The binder covers a largely hydrophobic surface on a sterol-binding protein from Chloroflexota, where methionine-rich helices lie beside the exposed edge of a β-strand. It is a minibinder of 94 residues.

Target sequence: MAEKAANLQEAFEMMAARFNPNAAKGVNAIFQFELSGDDGGKYWIKIADQQMEAHEGEHESPTLTIIATAENYLKLVNGEIAPMTAFMQGKLRVKGNMGEAMKLQSIFGL

Starting binder sequence: GPPFDFPEPIEITISMEDKKRAAGGKDLDKLSEKELEEVLMKAYLDKVEENPEVSEEVLKKVRDIYKKYKGKKDYKKAKAEFWYYFGGFDVVIN

Modelled complex:
């Protein structure tokens, strides 16, 4: 059970557990997640001072927005699809600062 | 600090067609993660080159970084440097 997330709540818990403060050095960002589907939702993560805060809902001014179905995002968090593969196949879309998007992998161990 | 600072964010959009064109006819489903990232970098370079608001100085820099990246075994540094320069753009990737 603990090895793979079965829903979004577990996925964000796993991301928090994998959070790498050293990789977040100098990062000052608001990551907005827009995850569609029946069990989807909107969440945002603030990263500042090598710390993270996770919240449900929409942030007023995110620096990066990540758009996917909840199903595809769960596959990504669970390692069932590689991040760049998902991205290049259109299963993961982004708006905003691409430099921040590239740091997500190292920050959260994806 | 950042490699450049624009008065307003310069926005570029990378479509699926742009990705496929940058892949040069290769099947995206058959490429490795490294190859896919190279394709994405090429797609970005192509879109930056067609943007009239990007100075020749910035173009030369990103071209040089892409050339260092392409075909090199030790491309980790060039990859990080490339995406650092793209930090000055707002993008929409579909």
């Amino acid at each position: 059970m603990a090895e793979k997330a079965a829903n979004l709540q577990e996925a964000f818990e796993m991301m928090a557990a994998r959070f790498n403060p050293n990789a977040a050095k100098g990062v000052n960002a608001i990551f907005q997640f827009e995850l569609s589907g029946d069990d989807g939702g909107k969440y945002w993560i603030k990263i500042a001072d090598q710390q993270m805060e996770a919240h449900e809902g929409e942030h007023e001014s995110p620096t990066l927005t990540i758009i996917a179905t909840a199903e595809n995002y769960l596959k990504l968090v669970n390692g069932e699809i590689a991040p760049m593969t998902a991205f290049m196949q259109g299963k993961l879309r982004v708006k905003g600062n691409m430099g921040e998007a590239m740091k997500l992998q190292s920050i959260f161990g994806l | 600090g950042p490699p450049f600072d624009f008065p307003e964010p310069i926005e570029i959009t990378i479509s699926m067609e742009d990705k496929k064109r940058a892949a040069g006819g290769k099947d995206l489903d058959k490429l490795s993660e490294k190859e896919l990232e190279e394709v994405l970098m090429k797609a970005y370079l192509d879109k930056v080159e067609e943007n009239p608001e990007v100075s020749e100085e910035v173009l030369k820099k990103v071209r040089d970084i892409y050339k260092k990246y392409k075909g090199k075994k030790d491309y980790k540094k060039a990859k990080a440097e490339f995406w650092y320069y793209f930090g000055g753009f707002d993008v929409v990737i579909n």

All structures here are predictions, and each binding outcome is computed from them rather than measured.

At the start, L36, V39 and L40 on the binder's second helix gather around target M88, while binder E33 hydrogen bonds to target M84 and T85. Binder W83, on the fourth helix, covers target M98 and M102. On the binder's second strand, V91 and I93 pair backbone to backbone with target G96 and V94. Each mutant of the binder is compared with the parent sequence, meaning the best design so far.

What does K to E at position 60, in the third helix, do?

Predicted binding is about the same, and the parent sequence stays. Neither side chain keeps a contact with the target, although binder E33 stops packing against target M84.

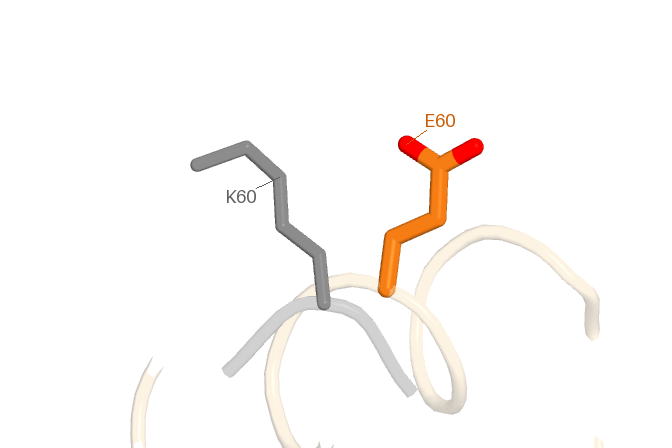
K to E at position 60, with the old side chain gray and the new orange; target residues, otherwise blue, are too distant to appear. Dashes in these pictures mark polar contacts in a single prediction; the text goes by what most predictions agree on, which may be fewer bonds.

How does a mutant fare with D to Q at position 29, in a loop, and D to R at position 90, in the second strand?

It is predicted to bind better, and both replacements are carried forward. Position 29 gives up its hydrogen bond to target Q89, while binder R90 settles against target G96 despite the like charge of target K95 nearby. New backbone hydrogen bonds join binder G87 and F89 to target G99 and M98, respectively. That extra pairing may explain the gain, which cannot be assigned to either replacement here.

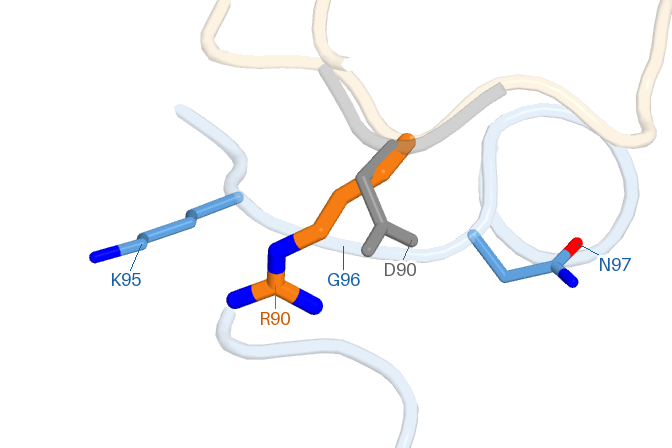
D to R at position 90, with target K95, G96 and N97.

What follows from L to M at position 40, in the second helix, with V to I at position 91, in the second strand?

Computed binding goes down, so neither is kept. In the parent sequence, L40 reaches target M84, M88, M98 and M102, whereas methionine retains only M88. Binder E33 also loses its hydrogen bonds. Since I91 makes the same contacts as valine, thinner packing at position 40 is the likelier cause.

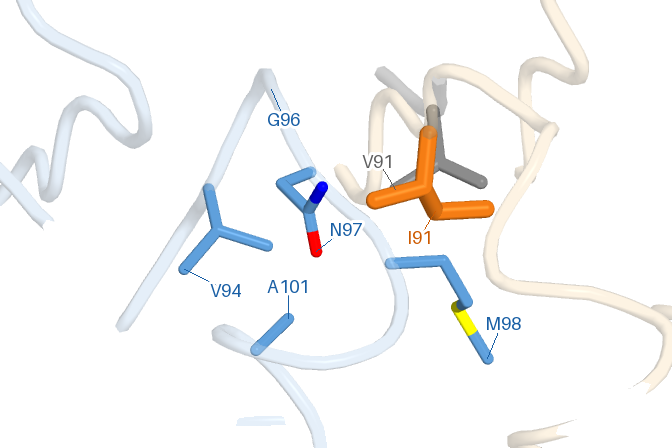
V to I at position 91, with target V94, G96 and M98.

Is L to K at position 36, in the second helix, expected to help or hurt?

It is expected to hurt, and leucine stays. Lysine still lies against target M84, T85 and M88 and adds a hydrogen bond to T85. However, binder E33 loses its packing on target M84 and its bonds to the backbone of M84 and T85, which may outweigh the addition.

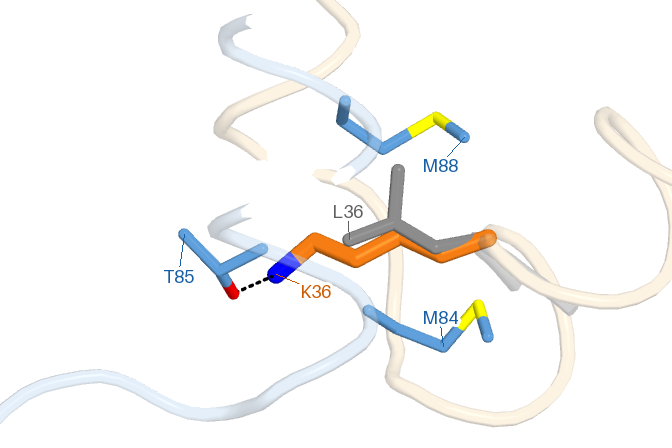
L to K at position 36, with target M84, T85 and M88.

What about E to I at position 37, in the second helix, with V to K at position 92, in the second strand?

Predicted binding is weaker, and the mutant is set aside. Binder E37 rests on target M84 and binder V92 on target K95, but neither new side chain keeps that contact, and the binder shifts. Repulsion between the new lysine and target K95 could contribute, though the replacements are not tested separately.

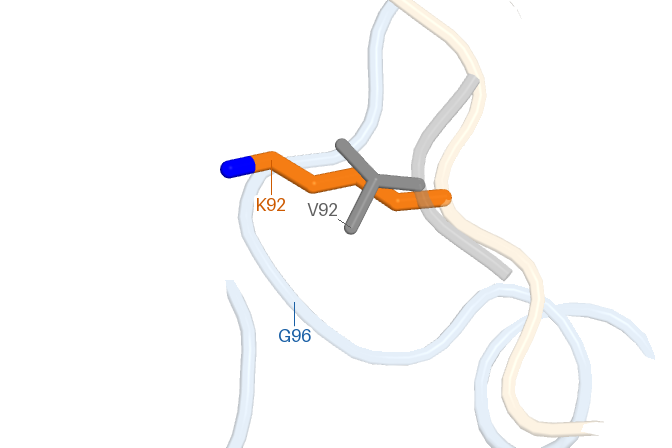
V to K at position 92, with target G96 and the old binder laid onto the new pose.

Which way does binding move with Y to F at position 44, in the second helix, and G to S at position 87, in a loop?

Computed binding goes up, and this mutant becomes the parent sequence. Position 44 loses contact with target M98, and position 87 trades a backbone hydrogen bond with target G99 for one with N97. Binder E33 also gives up its hydrogen bonds to target M84 and T85. These changes, mostly losses, do not explain the improvement.

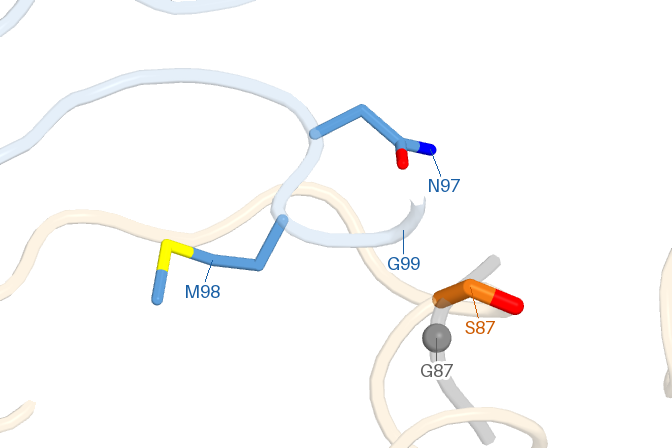
G to S at position 87, with target N97, M98 and G99.

On this parent sequence, what does L to K at position 36 do?

The mutant is more likely to bind, by the model, and the lysine is kept. Its long carbon chain again preserves leucine's packing on target M84, T85 and M88, with an added hydrogen bond to T85. Binder Q29 and K79 gain bonds to target Q89 and Q105, though binder V39 and L40 lose some packing. Plausibly, lysine now costs less because the bonds from binder E33 to the target backbone are already gone.

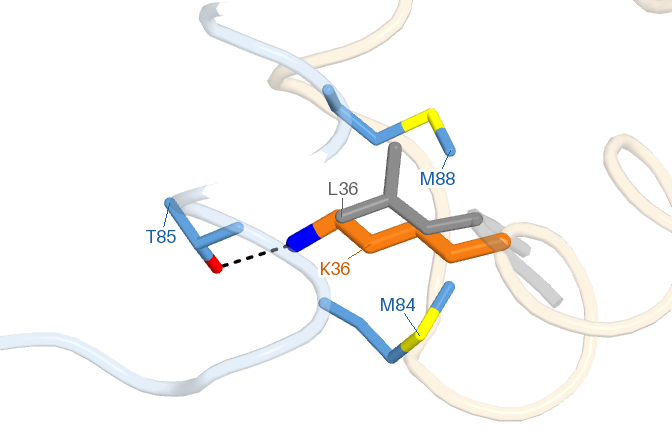
L to K at position 36, beside target M84, T85 and M88.

What happens with E to A at position 37 and F to V at position 89, in the loop before the second strand?

Predicted binding is far weaker, and both are dropped. In the parent sequence, E37 leans on target M84 and F89 only grazes target G96. The mutant cannot be placed reliably on the target, so there are no new contacts to show which smaller side chain matters.

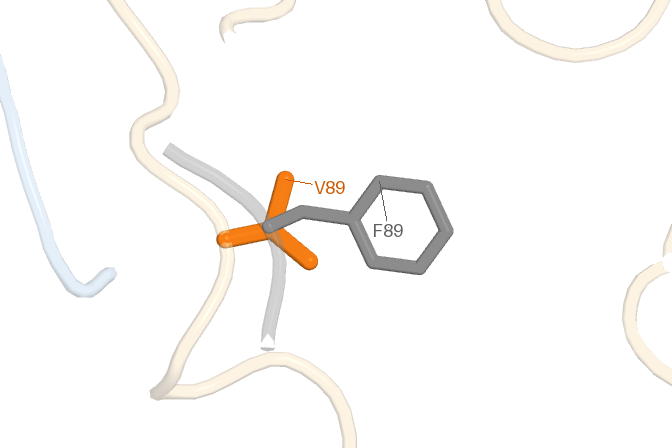
F to V at position 89, laid onto the earlier design's pose, with no target residue near enough to draw.

How do P to K at position 7, in a loop, and K to Y at position 79, in the fourth helix, affect the design?

Together they are expected to help, and both enter the parent sequence. Position 7 has no lasting target contact before or after. At position 79, tyrosine gives up lysine's hydrogen bond to target Q105 but keeps M102 and also reaches M84, while binder L40 regains target F87. An aromatic ring suits methionine neighbors, making tyrosine the likelier contributor, though it is not tested alone.

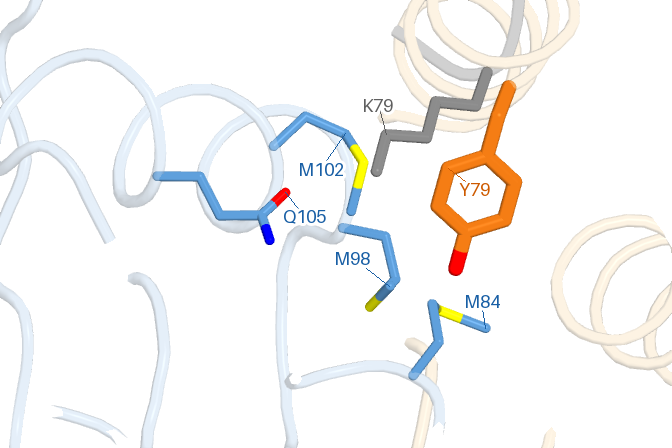
K to Y at position 79, with target M84, M98, M102 and Q105.

What comes of R to I at position 90 with I to M at position 93, both in the second strand?

The mutant is predicted to bind far worse and is discarded. Binder I90 packs against target K95 and G96, which arginine only brushes. At position 93, isoleucine touches target F87, V94 and M98, whereas methionine keeps the backbone pairing but packs only against M98. Binder Q29, Y79 and A80 lose contacts too. A flexible, unbranched chain may fill this site poorly, although position 90 could share the blame.

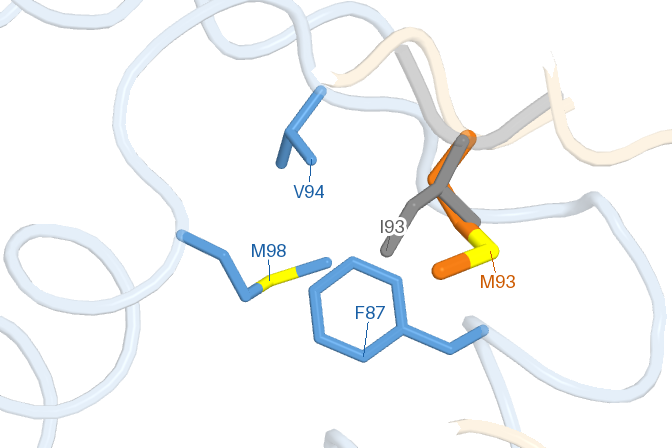
I to M at position 93, with target F87, V94 and M98.

And I to T at position 93, by itself?

Computed binding goes down, so isoleucine remains. Threonine keeps the contact with target F87 and the pairing with V94, even adding a hydrogen bond to that backbone, but it no longer packs against V94 or M98. This suggests that hydrophobic bulk is worth more here than an extra polar bond.

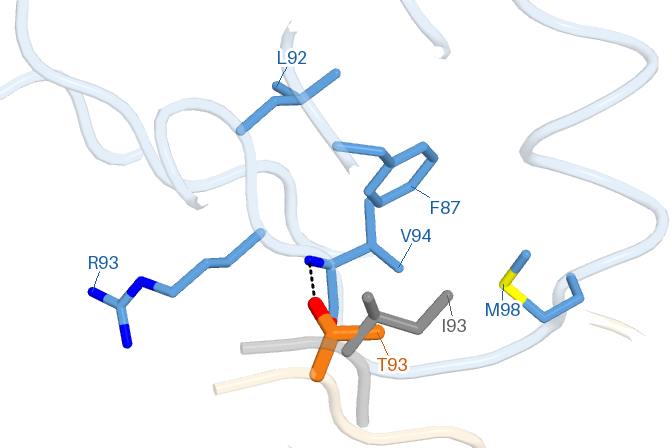
I to T at position 93, with target F87, V94 and M98.

What is the effect of V to T at position 91 with I to W at position 93?

The mutant is less likely to bind, by the model, and is not kept. Tryptophan preserves isoleucine's contacts, but threonine, similar to valine in shape yet polar, loses target M98. Binder K36 also lets go of target T85, and binder E37 of target M84. Either the polarity at position 91 or the large ring at position 93 could be responsible.

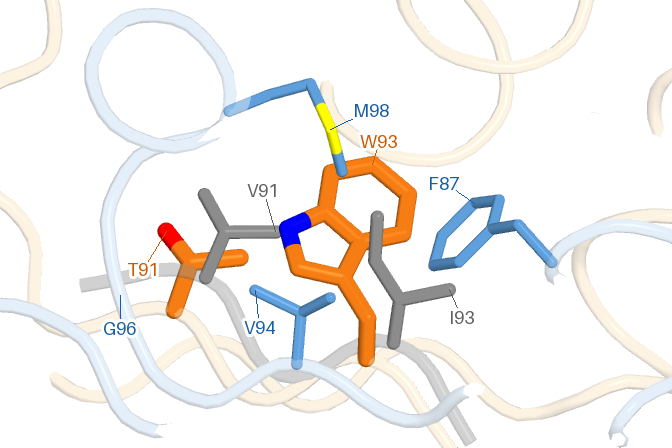
I to W at position 93 and V to T at position 91, with target F87, V94, G96 and M98.

What does Q to D at position 29, restoring the starting residue, do?

Predicted binding is weaker, and glutamine stays. By now binder Q29 packs against target Q89 and hydrogen bonds to both Q89 and the backbone of M88. Aspartate keeps only the bond to Q89, and binder L40, Y79 and I93 lose some packing. Glutamine probably fits better because it is longer and can donate a hydrogen bond to a backbone carbonyl.

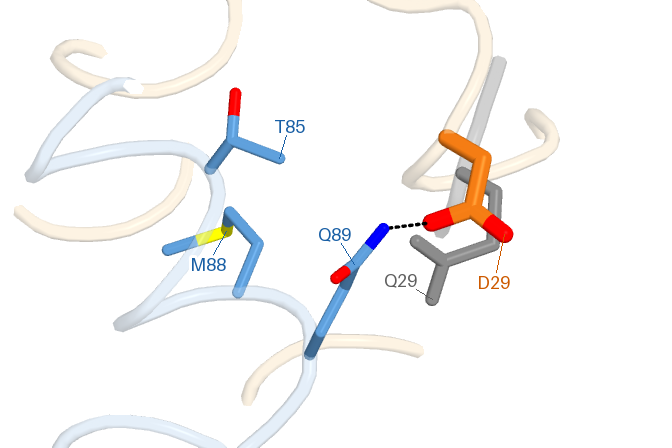
Q to D at position 29, with target T85, M88 and Q89.

How does the design respond to W to L at position 83, in the fourth helix, with I to R at position 93?

Computed binding falls sharply, and the parent sequence stands. The original side chains together cover target F87, V94, M98 and M102, and without them no dependable arrangement emerges. Removing a broad ring and putting a charge in a hydrophobic site are both plausible causes.

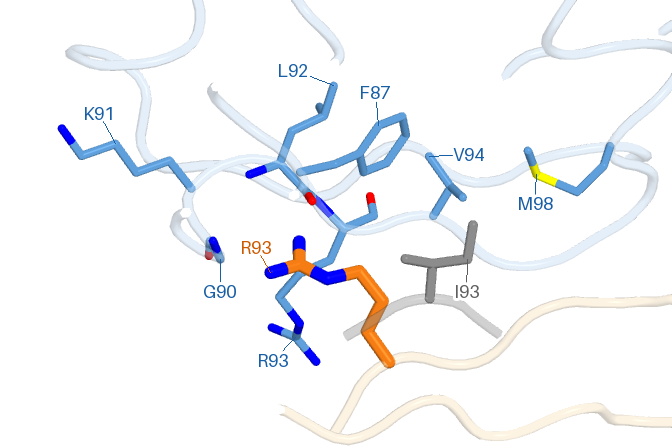
I to R at position 93, laid onto the earlier design's pose, with target F87, R93, V94 and M98.

What if A to L at position 80, in the fourth helix, accompanies I to R at position 93?

This mutant is much less likely to bind, by the model, and is dropped. Binder A80 normally sits against target M102, but the mutant's placement is too uncertain to read contacts from. Arginine at position 93 is shared with the previous mutant, which makes it suspect, although crowding by leucine remains possible.

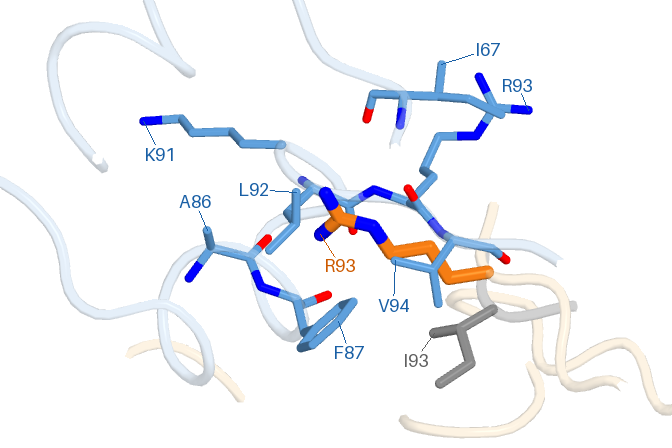
I to R at position 93, laid onto the earlier design's pose, with target I67, F87, R93 and V94.

What does K to E at position 60 do in the current parent sequence?

It is predicted to bind far worse, so lysine stays. Binder K60 has no persistent target contact, yet the mutant has no reliable bound position. The contacts explain neither this result nor why the same replacement is neutral in the starting design.

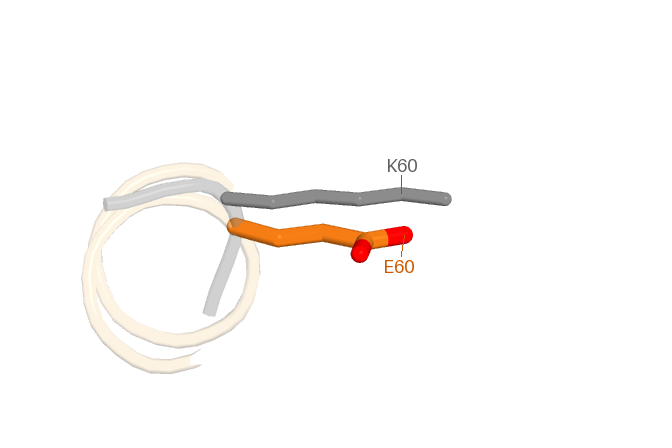
K to E at position 60, laid onto the earlier design's pose, with no target residue near enough to draw.

The best design overall is the mutant that introduces K7 and Y79, which also carries Q29, K36, F44, S87 and R90. It is predicted to bind far better than the start, and its interface is modelled with confidence.

Final binder sequence: GPPFDFKEPIEITISMEDKKRAAGGKDLQKLSEKEKEEVLMKAFLDKVEENPEVSEEVLKKVRDIYKKYKGKKDYKKAYAEFWYYFSGFRVVIN

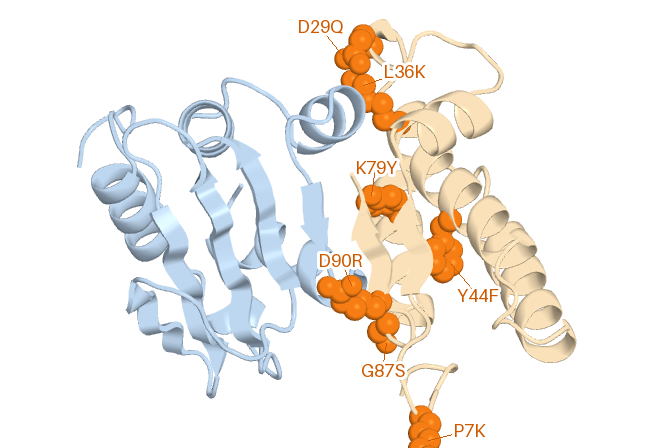
The final complex, with the target pale blue, the binder pale orange and side chains that differ from the start as orange spheres.

The predictions favor a binder that pairs with the target's strand edge and covers the neighboring hydrophobic patch. On the binder's strand, they favor branched, nonpolar V91 and I93, which bond to the backbone of target G96 and V94 and pack against M98, with I93 also reaching target F87. Over the target's methionines, they favor leucine at binder position 40 and aromatic rings at 79 and 83, though that evidence comes from paired replacements. At the rim, they favor long polar side chains that both pack and hydrogen bond: Q29 against target Q89 and, in a suitable background, K36 against target T85.

The predictions disfavor threonine at binder position 93 and aspartate at 29. Mutants with methionine, tryptophan or arginine at 93, or without E37 or V92, also fare worse, always alongside another replacement. Positions 36 and 60 show that a replacement's predicted effect can depend on the rest of the sequence, even away from the interface.